# Fitting a nanobody around a tyrosine on a HEAT repeat protein

A tyrosine on a helix near the end of the target chain sits at the heart of this site, with side chains from every binding loop of a nanobody gathered around it. The target is a HEAT repeat domain-containing protein from Capnocytophaga. Every structure and every effect on binding described here comes from computation, not experiment.

Target sequence: MEEQIQELLNSIPQGVTYTTFPEELEPEDISQERIDGLKKLLTHEDVFIELSAAKLLCAWGIDEGFKALIQLYEAGKTEGYFTHRLHGYEGTAEQLLWVLLCYQSTKEEISEEAGEKAQQQIRPYVKQLLQKVHNPEQWKKYVEGIIN

Starting nanobody sequence: AVQLQASGGGFVQPGGSLRLSCAASGFTFRRYNMGWFRQAPGKEREFVSAIIFLNGRTYYADSVKGRFTISRDNSKNTVYLQMNSLRAEDTATYYCAAAGGPPPDFENPDAYDYWGQGTQVTVSS

The predicted pose of the binder on its target:
Amino acid sequence: MEEQIQELLNSIPQGVTYTTFPEELEPEDISQERIDGLKKLLTHEDVFIELSAAKLLCAWGIDEGFKALIQLYEAGKTEGYFTHRLHGYEGTAEQLLWVLLCYQSTKEEISEEAGEKAQQQIRPYVKQLLQKVHNPEQWKKYVEGIIN
Amino acid sequence: AVQLQASGGGFVQPGGSLRLSCAASGFTFRRYNMGWFRQAPGKEREFVSAIIFLNGRTYYADSVKGRFTISRDNSKNTVYLQMNSLRAEDTATYYCAAAGGPPPDFENPDAYDYWGQGTQVTVSS
Repeated sequence: MEEQIQELLNSIPQGVTYTTFPEELEPEDISQERIDGLKKLLTHEDVFIELSAAKLLCAWGIDEGFKALIQLYEAGKTEGYFTHRLHGYEGTAEQLLWVLLCYQSTKEEISEEAGEKAQQQIRPYVKQLLQKVHNPEQWKKYVEGIIN
Repeated sequence: AVQLQASGGGFVQPGGSLRLSCAASGFTFRRYNMGWFRQAPGKEREFVSAIIFLNGRTYYADSVKGRFTISRDNSKNTVYLQMNSLRAEDTATYYCAAAGGPPPDFENPDAYDYWGQGTQVTVSS
């Protein structure tokens, strides 16, 4: 059971050489079986597993992942989340921002309309998270297209 | 293994045009910010242009604004630099670079994780 959860959250499919980060997998390397398994983790009793699944599904552009991530954020349950690979600046707010940007970018790959909808959906949370990041002026410059 | 392969350099007269290409592999291209830098002999590497993954926003050094255009094609894992109205001071080796995640300073070479081998651009009469 724990091994199955670990594989859902962390594995890189055999033959994939362009990334070691599951959130960076291209759609053709993400099975529907893996997506369905991760969706079941959205109701897991361990908040860390729930948050990890929501974050990964959100980064892949899966609507249920976005919704679960926002619910966790609004409930104050995202604190203490693990750091990203960037320079040690990554905290909870920076990781949530990054995942929301990945969500919008992935939707834009589907269509301009989907990207615009995602942009509207994330905008209020991006604005809130900008108040919590360590380098707010650099982040604001980076996301100015989303918040204006 | 990550590869950034720059091409399209050459010899051109002042006022001419060149288009540089940088083909990428070994990383998730659509999630990376891309930059062009250049280095002339005896000088430090300087920022030319960047395009971020978010909505394709672009940034340019003042010395090239209005003359150079950066673009990207995620379906081909390629970033381009269209260089128009070339001048002698544009002579340099041009390098493409990639940064995963939001770089805090697009003009700082230290913000970029991967670098191409470069392509030579020579502008002379």

Numbering runs sequentially along each chain, not by an antibody scheme, which makes that tyrosine Y142. In the starting model, the binder's N33, I52, F53, P103 and F106 surround it. The binder's CDR1 loop also reaches the target's acidic E24, E26 and E109, CDR2 covers its L101 and I146, and CDR3 meets its W98 and W139.

Each candidate makes one substitution in the incumbent, the best binder so far, and is compared with it.

## 1. N55S

Problem: Is N55S, in CDR2, a predicted improvement over the starting design?

Solution: No, it's a step backward. The binder's N55 only grazes target Q104, E108, Q119 and I146, and the serine variant cannot be placed with confidence, so the contacts leave the loss unexplained. The starting design remains the incumbent.

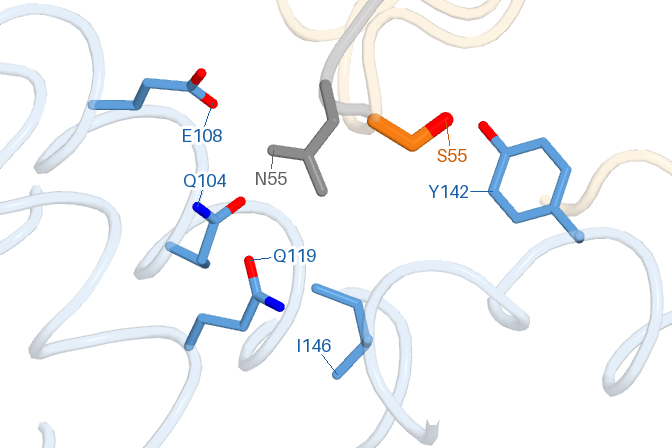
N55S laid onto the earlier design's pose, with the old side chain gray, the new one orange, and target Q104, E108, Q119 and I146 blue. These views use one predicted model apiece and draw its polar contacts as dashes; the text counts only contacts that most of the models share.

## 2. P102D

Problem: Would P102D, in CDR3, leave the nanobody binding any differently?

Solution: Yes, it is predicted to bind more strongly, and this candidate becomes the incumbent. Proline rests against target W98 and W139, whereas aspartate lies against target H84 and hydrogen-bonds to it. The binder's P103 picks up W139, while its P104 leaves target Q138. The gain may come from a polar bond that proline cannot offer, or from a loop that is freer to settle.

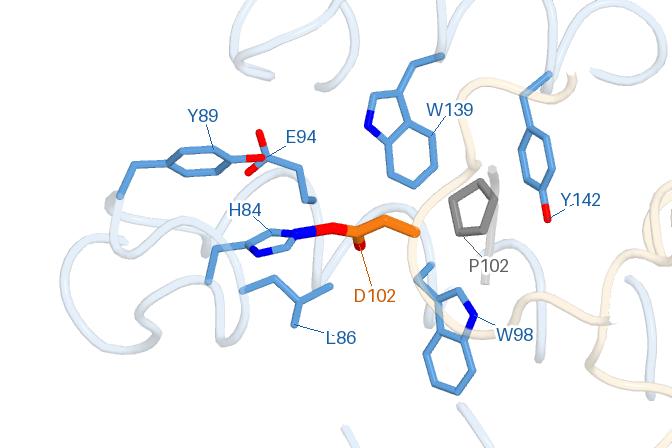
P102D with target H84, W98, W139 and Y142.

## 3. L54Y

Problem: Does L54Y, in CDR2, weaken or strengthen predicted binding?

Solution: It strengthens it, and is carried forward with P102D. Leucine touches target L101, V143 and I146. Tyrosine keeps L101 and I146 and adds a hydrogen bond to the backbone of target Y142, suggesting that this greasy patch suits a ring with a polar tip.

Nearby, the binder's F53 gains contact with target C102, and the backbones of binder F53 and N55 bond to target S105 and E108, respectively.

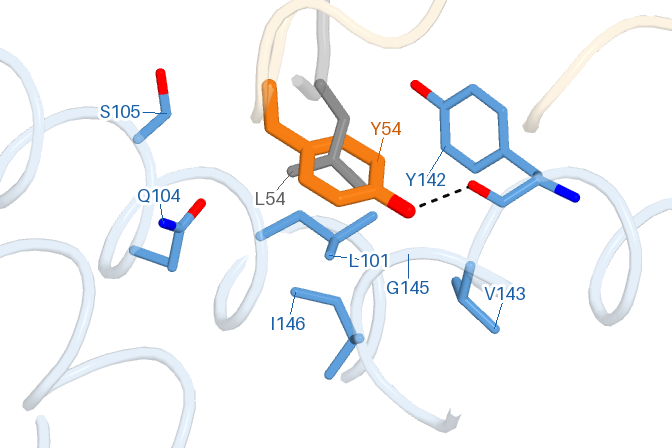
L54Y with target L101, Y142, V143 and I146.

## 4. N33F

Problem: Does N33F, in CDR1, improve on the incumbent?

Solution: No, it's a large step backward in predicted binding. Asparagine both touches target Y142 and hydrogen-bonds to it, while phenylalanine can only lean against it. The rest of CDR1 rearranges its contacts, gaining some with target Y18 and E24 but losing the bonds from binder T28 and R30 to the target backbone. The position probably needs a small polar group.

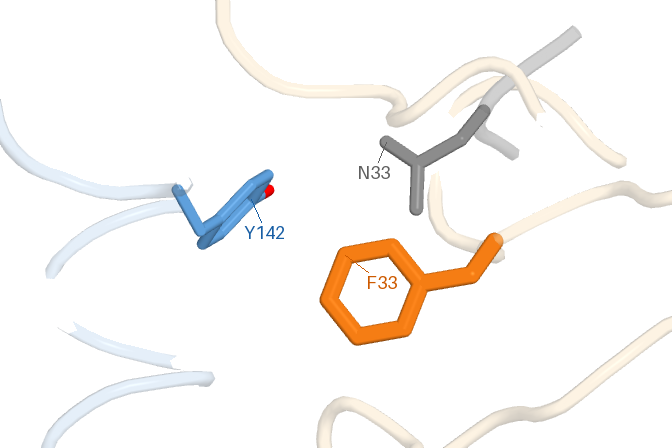
N33F beside target Y142.

## 5. R30K

Problem: Would R30K, in CDR1, change how the nanobody binds?

Solution: Yes, it is expected to bind far more weakly. Arginine forms salt bridges with target E26 and E109 and hydrogen-bonds to the backbone of target L25. Lysine keeps the salt bridges but drops the L25 bond, and the CDR2 backbone lets go of target S105 and E108. Charge alone seems insufficient, perhaps because arginine's broad guanidinium group can serve more partners at once.

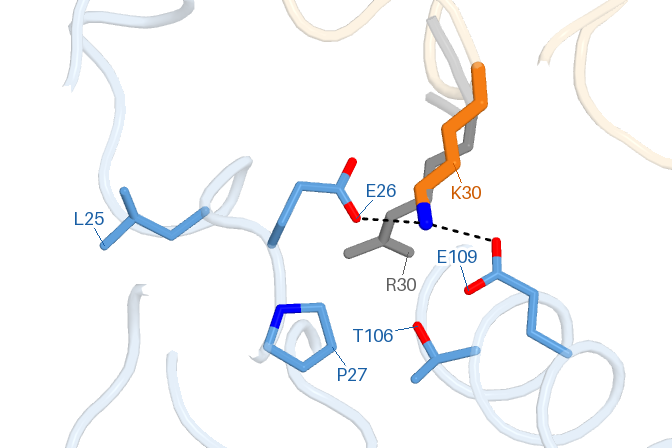
R30K with target L25, E26 and E109.

## 6. T28Y

Problem: Does T28Y, in CDR1, weaken or strengthen binding in the model?

Solution: It weakens it sharply. Threonine nestles against target E24 and hydrogen-bonds to its backbone. No reliable pose emerges for the tyrosine variant, so crowding by the large ring is only a guess.

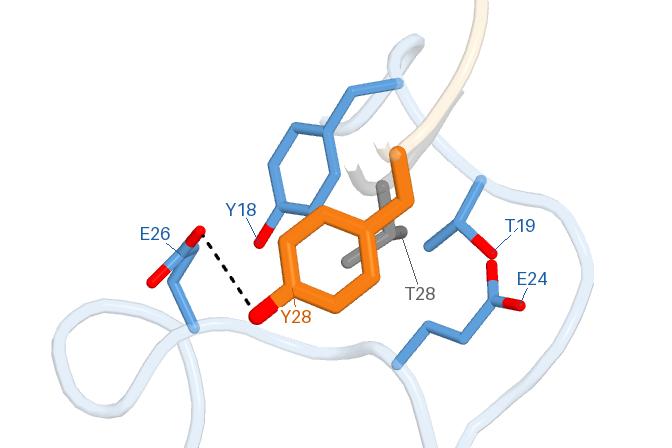
T28Y with target Y18, T19, E24 and E26.

## 7. T28L

Problem: Is T28L a predicted improvement over the incumbent?

Solution: No, it's a long way behind. Leucine spreads across target Y18, E24 and E26 but has no hydroxyl to bond with the E24 backbone. The binder's R30 also loses its bond to target L25, and CDR2 its backbone bonds to target S105 and E108. Hydrocarbon contact looks like a poor trade on this acidic stretch.

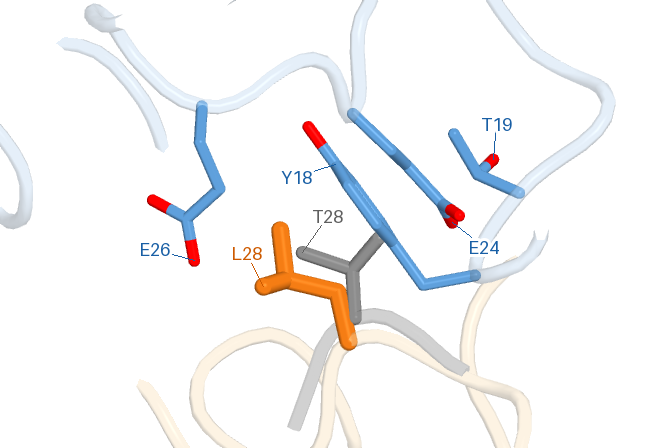
T28L with target Y18, E24 and E26.

## 8. R30H

Problem: Would R30H bind the target any differently from the incumbent?

Solution: Yes, the prediction is for much weaker binding. Histidine hydrogen-bonds to target E26 but lacks arginine's salt bridges and its bond to target L25. The bonds from binder N55 to target E108 and from binder Y59 to target E144 also disappear. Shorter and mostly uncharged, histidine is probably ill suited to spanning the glutamates.

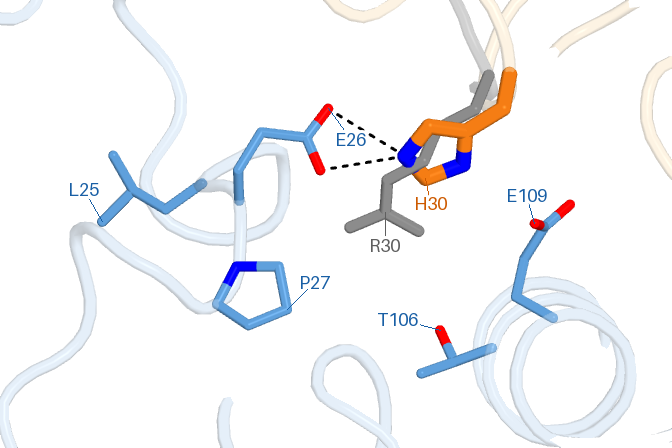
R30H with target L25, E26 and E109.

## 9. T28N

Problem: Does T28N weaken or strengthen computed binding?

Solution: It weakens it greatly. Asparagine keeps the bond to the target's E24 backbone and adds bonds to its Y18 and E26, which looks like a gain. However, threonine's packing against E24 goes, as do the binder's bonds to target L25, S105 and E108. Taken with the tyrosine and leucine results, this suggests that threonine's compact shape matters as well as its polarity.

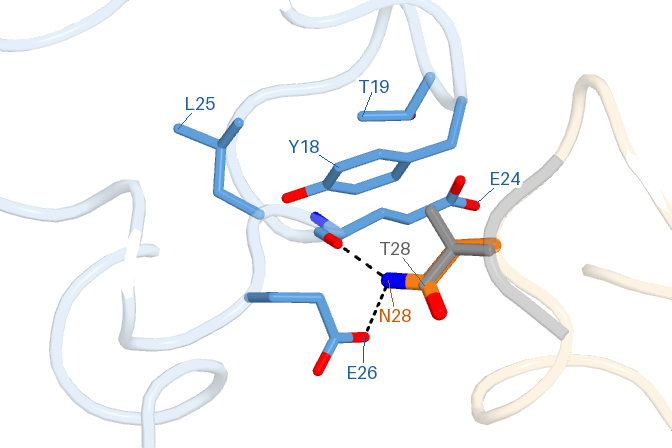
T28N with target Y18, E24, L25 and E26.

## 10. R30S

Problem: Is the R30S variant an improvement over the incumbent?

Solution: No, predicted binding falls. Serine only brushes target E26 and S105, giving up arginine's salt bridges and backbone bond, which probably accounts for the loss. The contacts do not explain why it costs less than lysine or histidine.

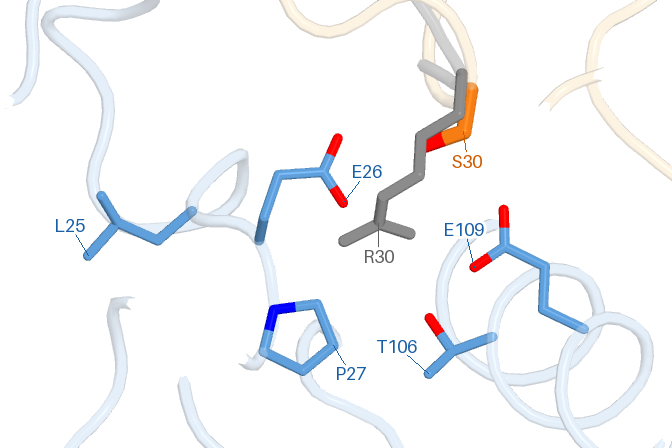
R30S with target L25, E26, T106 and E109.

## 11. Y54M

Problem: Would Y54M, in CDR2, make any difference to binding?

Solution: Yes, modelled binding is weaker, so tyrosine stays. Methionine lies against target L101, Y142 and V143 but loses I146 and the bond to the Y142 backbone. The bonds from binder F53 to target S105 and from binder Y59 to target E144 go too. Like leucine, methionine offers a greasy surface without a ring or hydroxyl, which may be why both trail tyrosine.

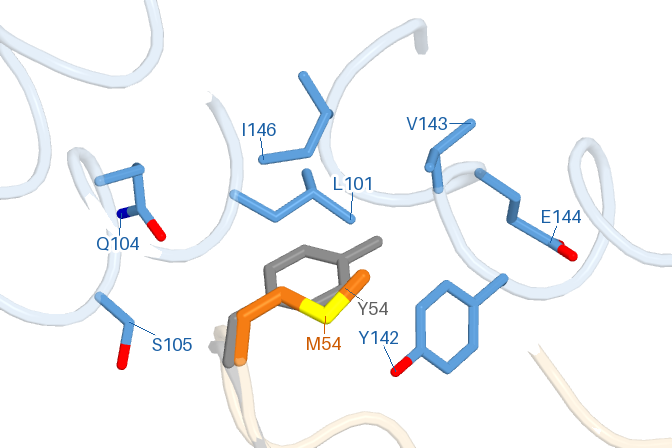
Y54M with target L101, Y142, V143 and I146.

## 12. P103N

Problem: Does P103N, in CDR3, weaken or strengthen predicted binding?

Solution: It strengthens it greatly, joining L54Y + P102D in the incumbent. Proline sits against target W139 and Y142, whereas asparagine hardly reaches Y142, so the benefit appears to be indirect.

The backbone of binder G101 now hydrogen-bonds to target Y142, binder D102 meets target W98, and binder P104 regains target Q138. Removing proline's rigid ring plausibly lets these neighbors fit better. The CDR2 backbone bonds to target S105 and E108 vanish here as well, so their loss alone is unlikely to explain the earlier setbacks.

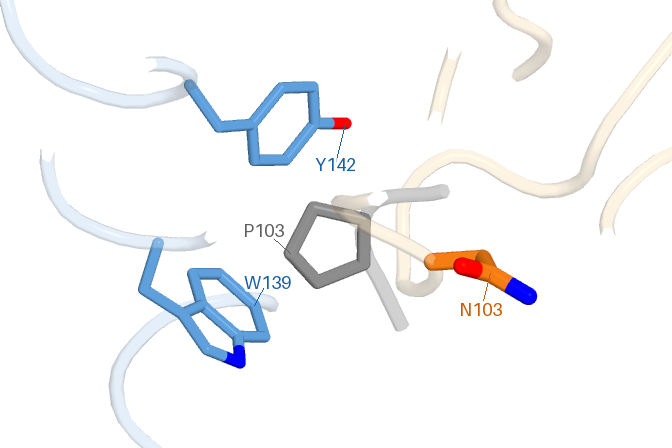
P103N with target W139 and Y142.

## 13. Y32H

Problem: Is Y32H, in CDR1, a predicted improvement over the new incumbent?

Solution: No, it's on par, and is not kept. Either ring merely skims target E24, so there seems to be little to gain or lose.

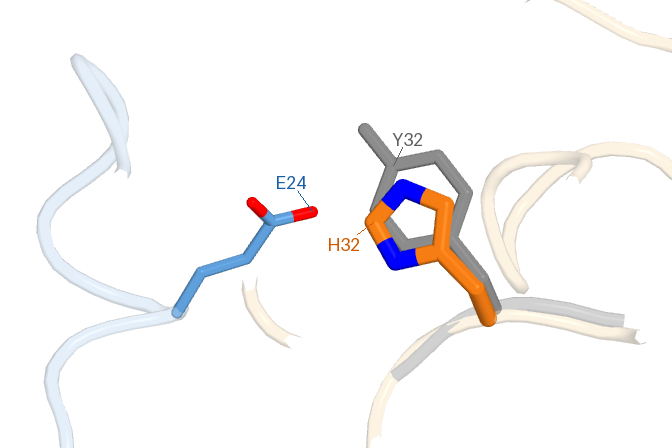
Y32H beside target E24.

## 14. D102N

Problem: Would D102N, in CDR3, leave the nanobody binding any differently?

Solution: No, predicted binding is essentially unchanged, and aspartate stays. In this incumbent, aspartate rests on target W98. Asparagine does the same and also touches target H87. The tie suggests that the negative charge is dispensable, at least with P103N in place.

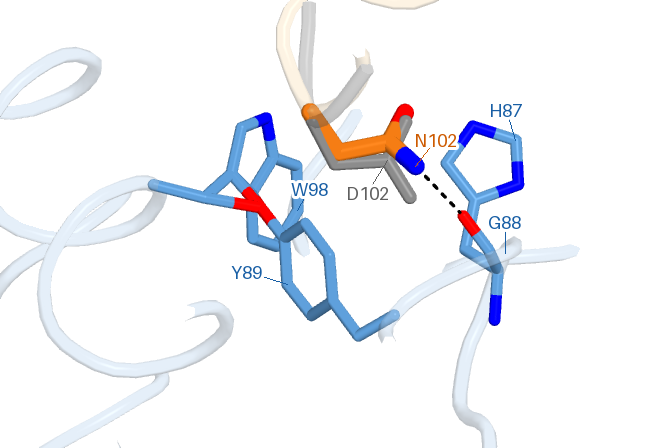
D102N with target H87, Y89 and W98.

## 15. F27L

Problem: Does F27L, in CDR1, weaken or strengthen binding?

Solution: Neither; the prediction holds steady and the incumbent stands. Phenylalanine and leucine each make only glancing contact with target Y18, so the aromatic ring apparently adds little to the interface.

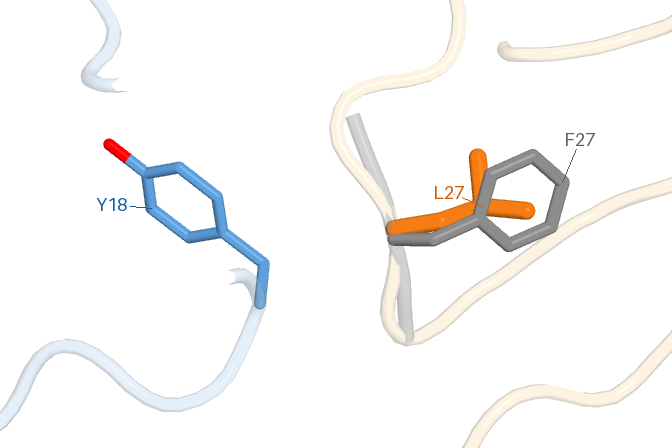
F27L beside target Y18.

## 16. A99L

Problem: Does A99L, in CDR3, improve on the incumbent's predicted binding?

Solution: No, it comes out level, and alanine is retained. Neither side chain makes lasting contact with the target, which probably explains why the extra bulk makes no difference.

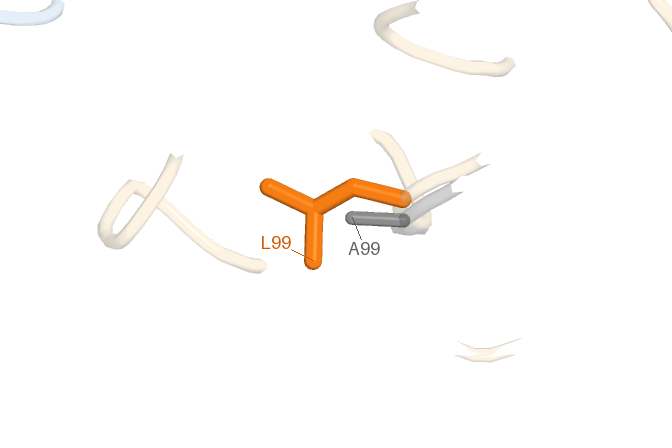
A99L, with no target residue close enough to be drawn.

## 17. F53N

Problem: Would F53N, in CDR2, change the nanobody's hold on the target?

Solution: Yes, it is predicted to bind far more weakly. Phenylalanine covers L101, C102 and S105 on a target helix, while asparagine makes only faint contact with target S105 and Y142. New bonds from binder R31 and Y54 to the backbones of target E23 and V143, respectively, do not compensate. The likely cost is the surface that the ring buries.

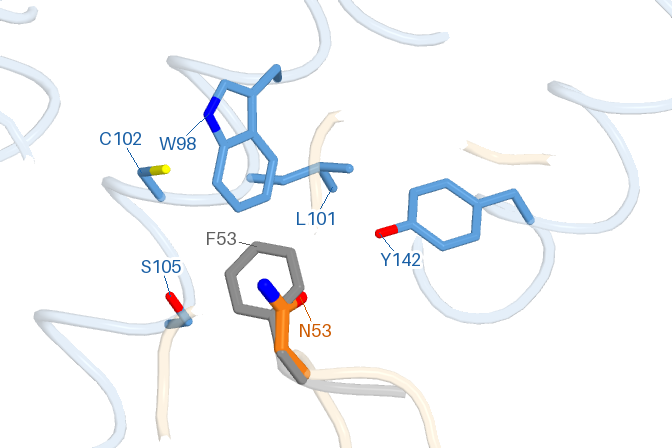
F53N with target L101, C102, S105 and Y142.

## The best design

The best candidate carries L54Y + P102D + P103N. It is predicted to bind far better than the starting design, and its interface is modelled with confidence.

Final nanobody sequence: AVQLQASGGGFVQPGGSLRLSCAASGFTFRRYNMGWFRQAPGKEREFVSAIIFYNGRTYYADSVKGRFTISRDNSKNTVYLQMNSLRAEDTATYYCAAAGGDNPDFENPDAYDYWGQGTQVTVSS

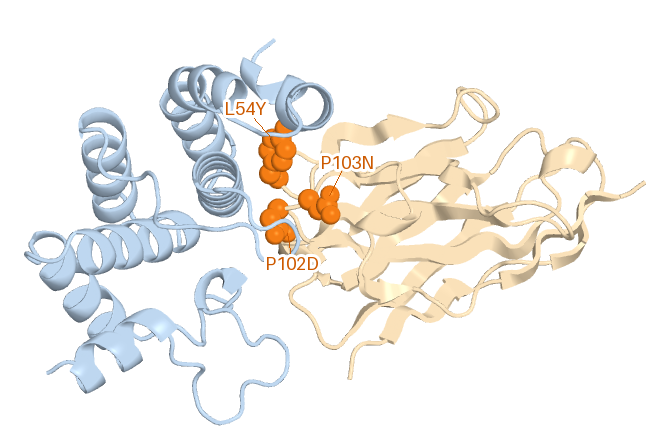
The whole final complex, with the target pale blue, the binder pale orange and the side chains of L54Y + P102D + P103N as orange spheres.

## What this target wants from a binder

Along the target's acidic stretch, the predictions favor a compact threonine at binder position 28, bonded to the backbone of target E24, and an arginine at 30 that bridges target E26 and E109. Every replacement tried at either position does worse, even lysine for arginine.

Around target Y142 and L101, they favor a small polar asparagine at binder position 33, a phenylalanine at 53 to cover the helix, and a tyrosine at 54 that combines packing with a bond to the target backbone.

In CDR3, they favor polar residues over proline: aspartate or asparagine at 102, and asparagine at 103. In the best design, binder G101 and P104 through E107 line the target helix bearing Q138, K141 and Y142. The binder's R31, I52, R57 and Y59 also make contacts, though no candidate tests them, while the substitutions tried at 27, 32 and 99 make little difference.

The predictions argue against adding bulk at binder positions 28 or 33, giving up arginine at 30, or removing the rings at 53 and 54. They also favor judging a substitution by the fit of its whole loop, since a side chain can gain contacts while the design gets worse, or shed them while it improves.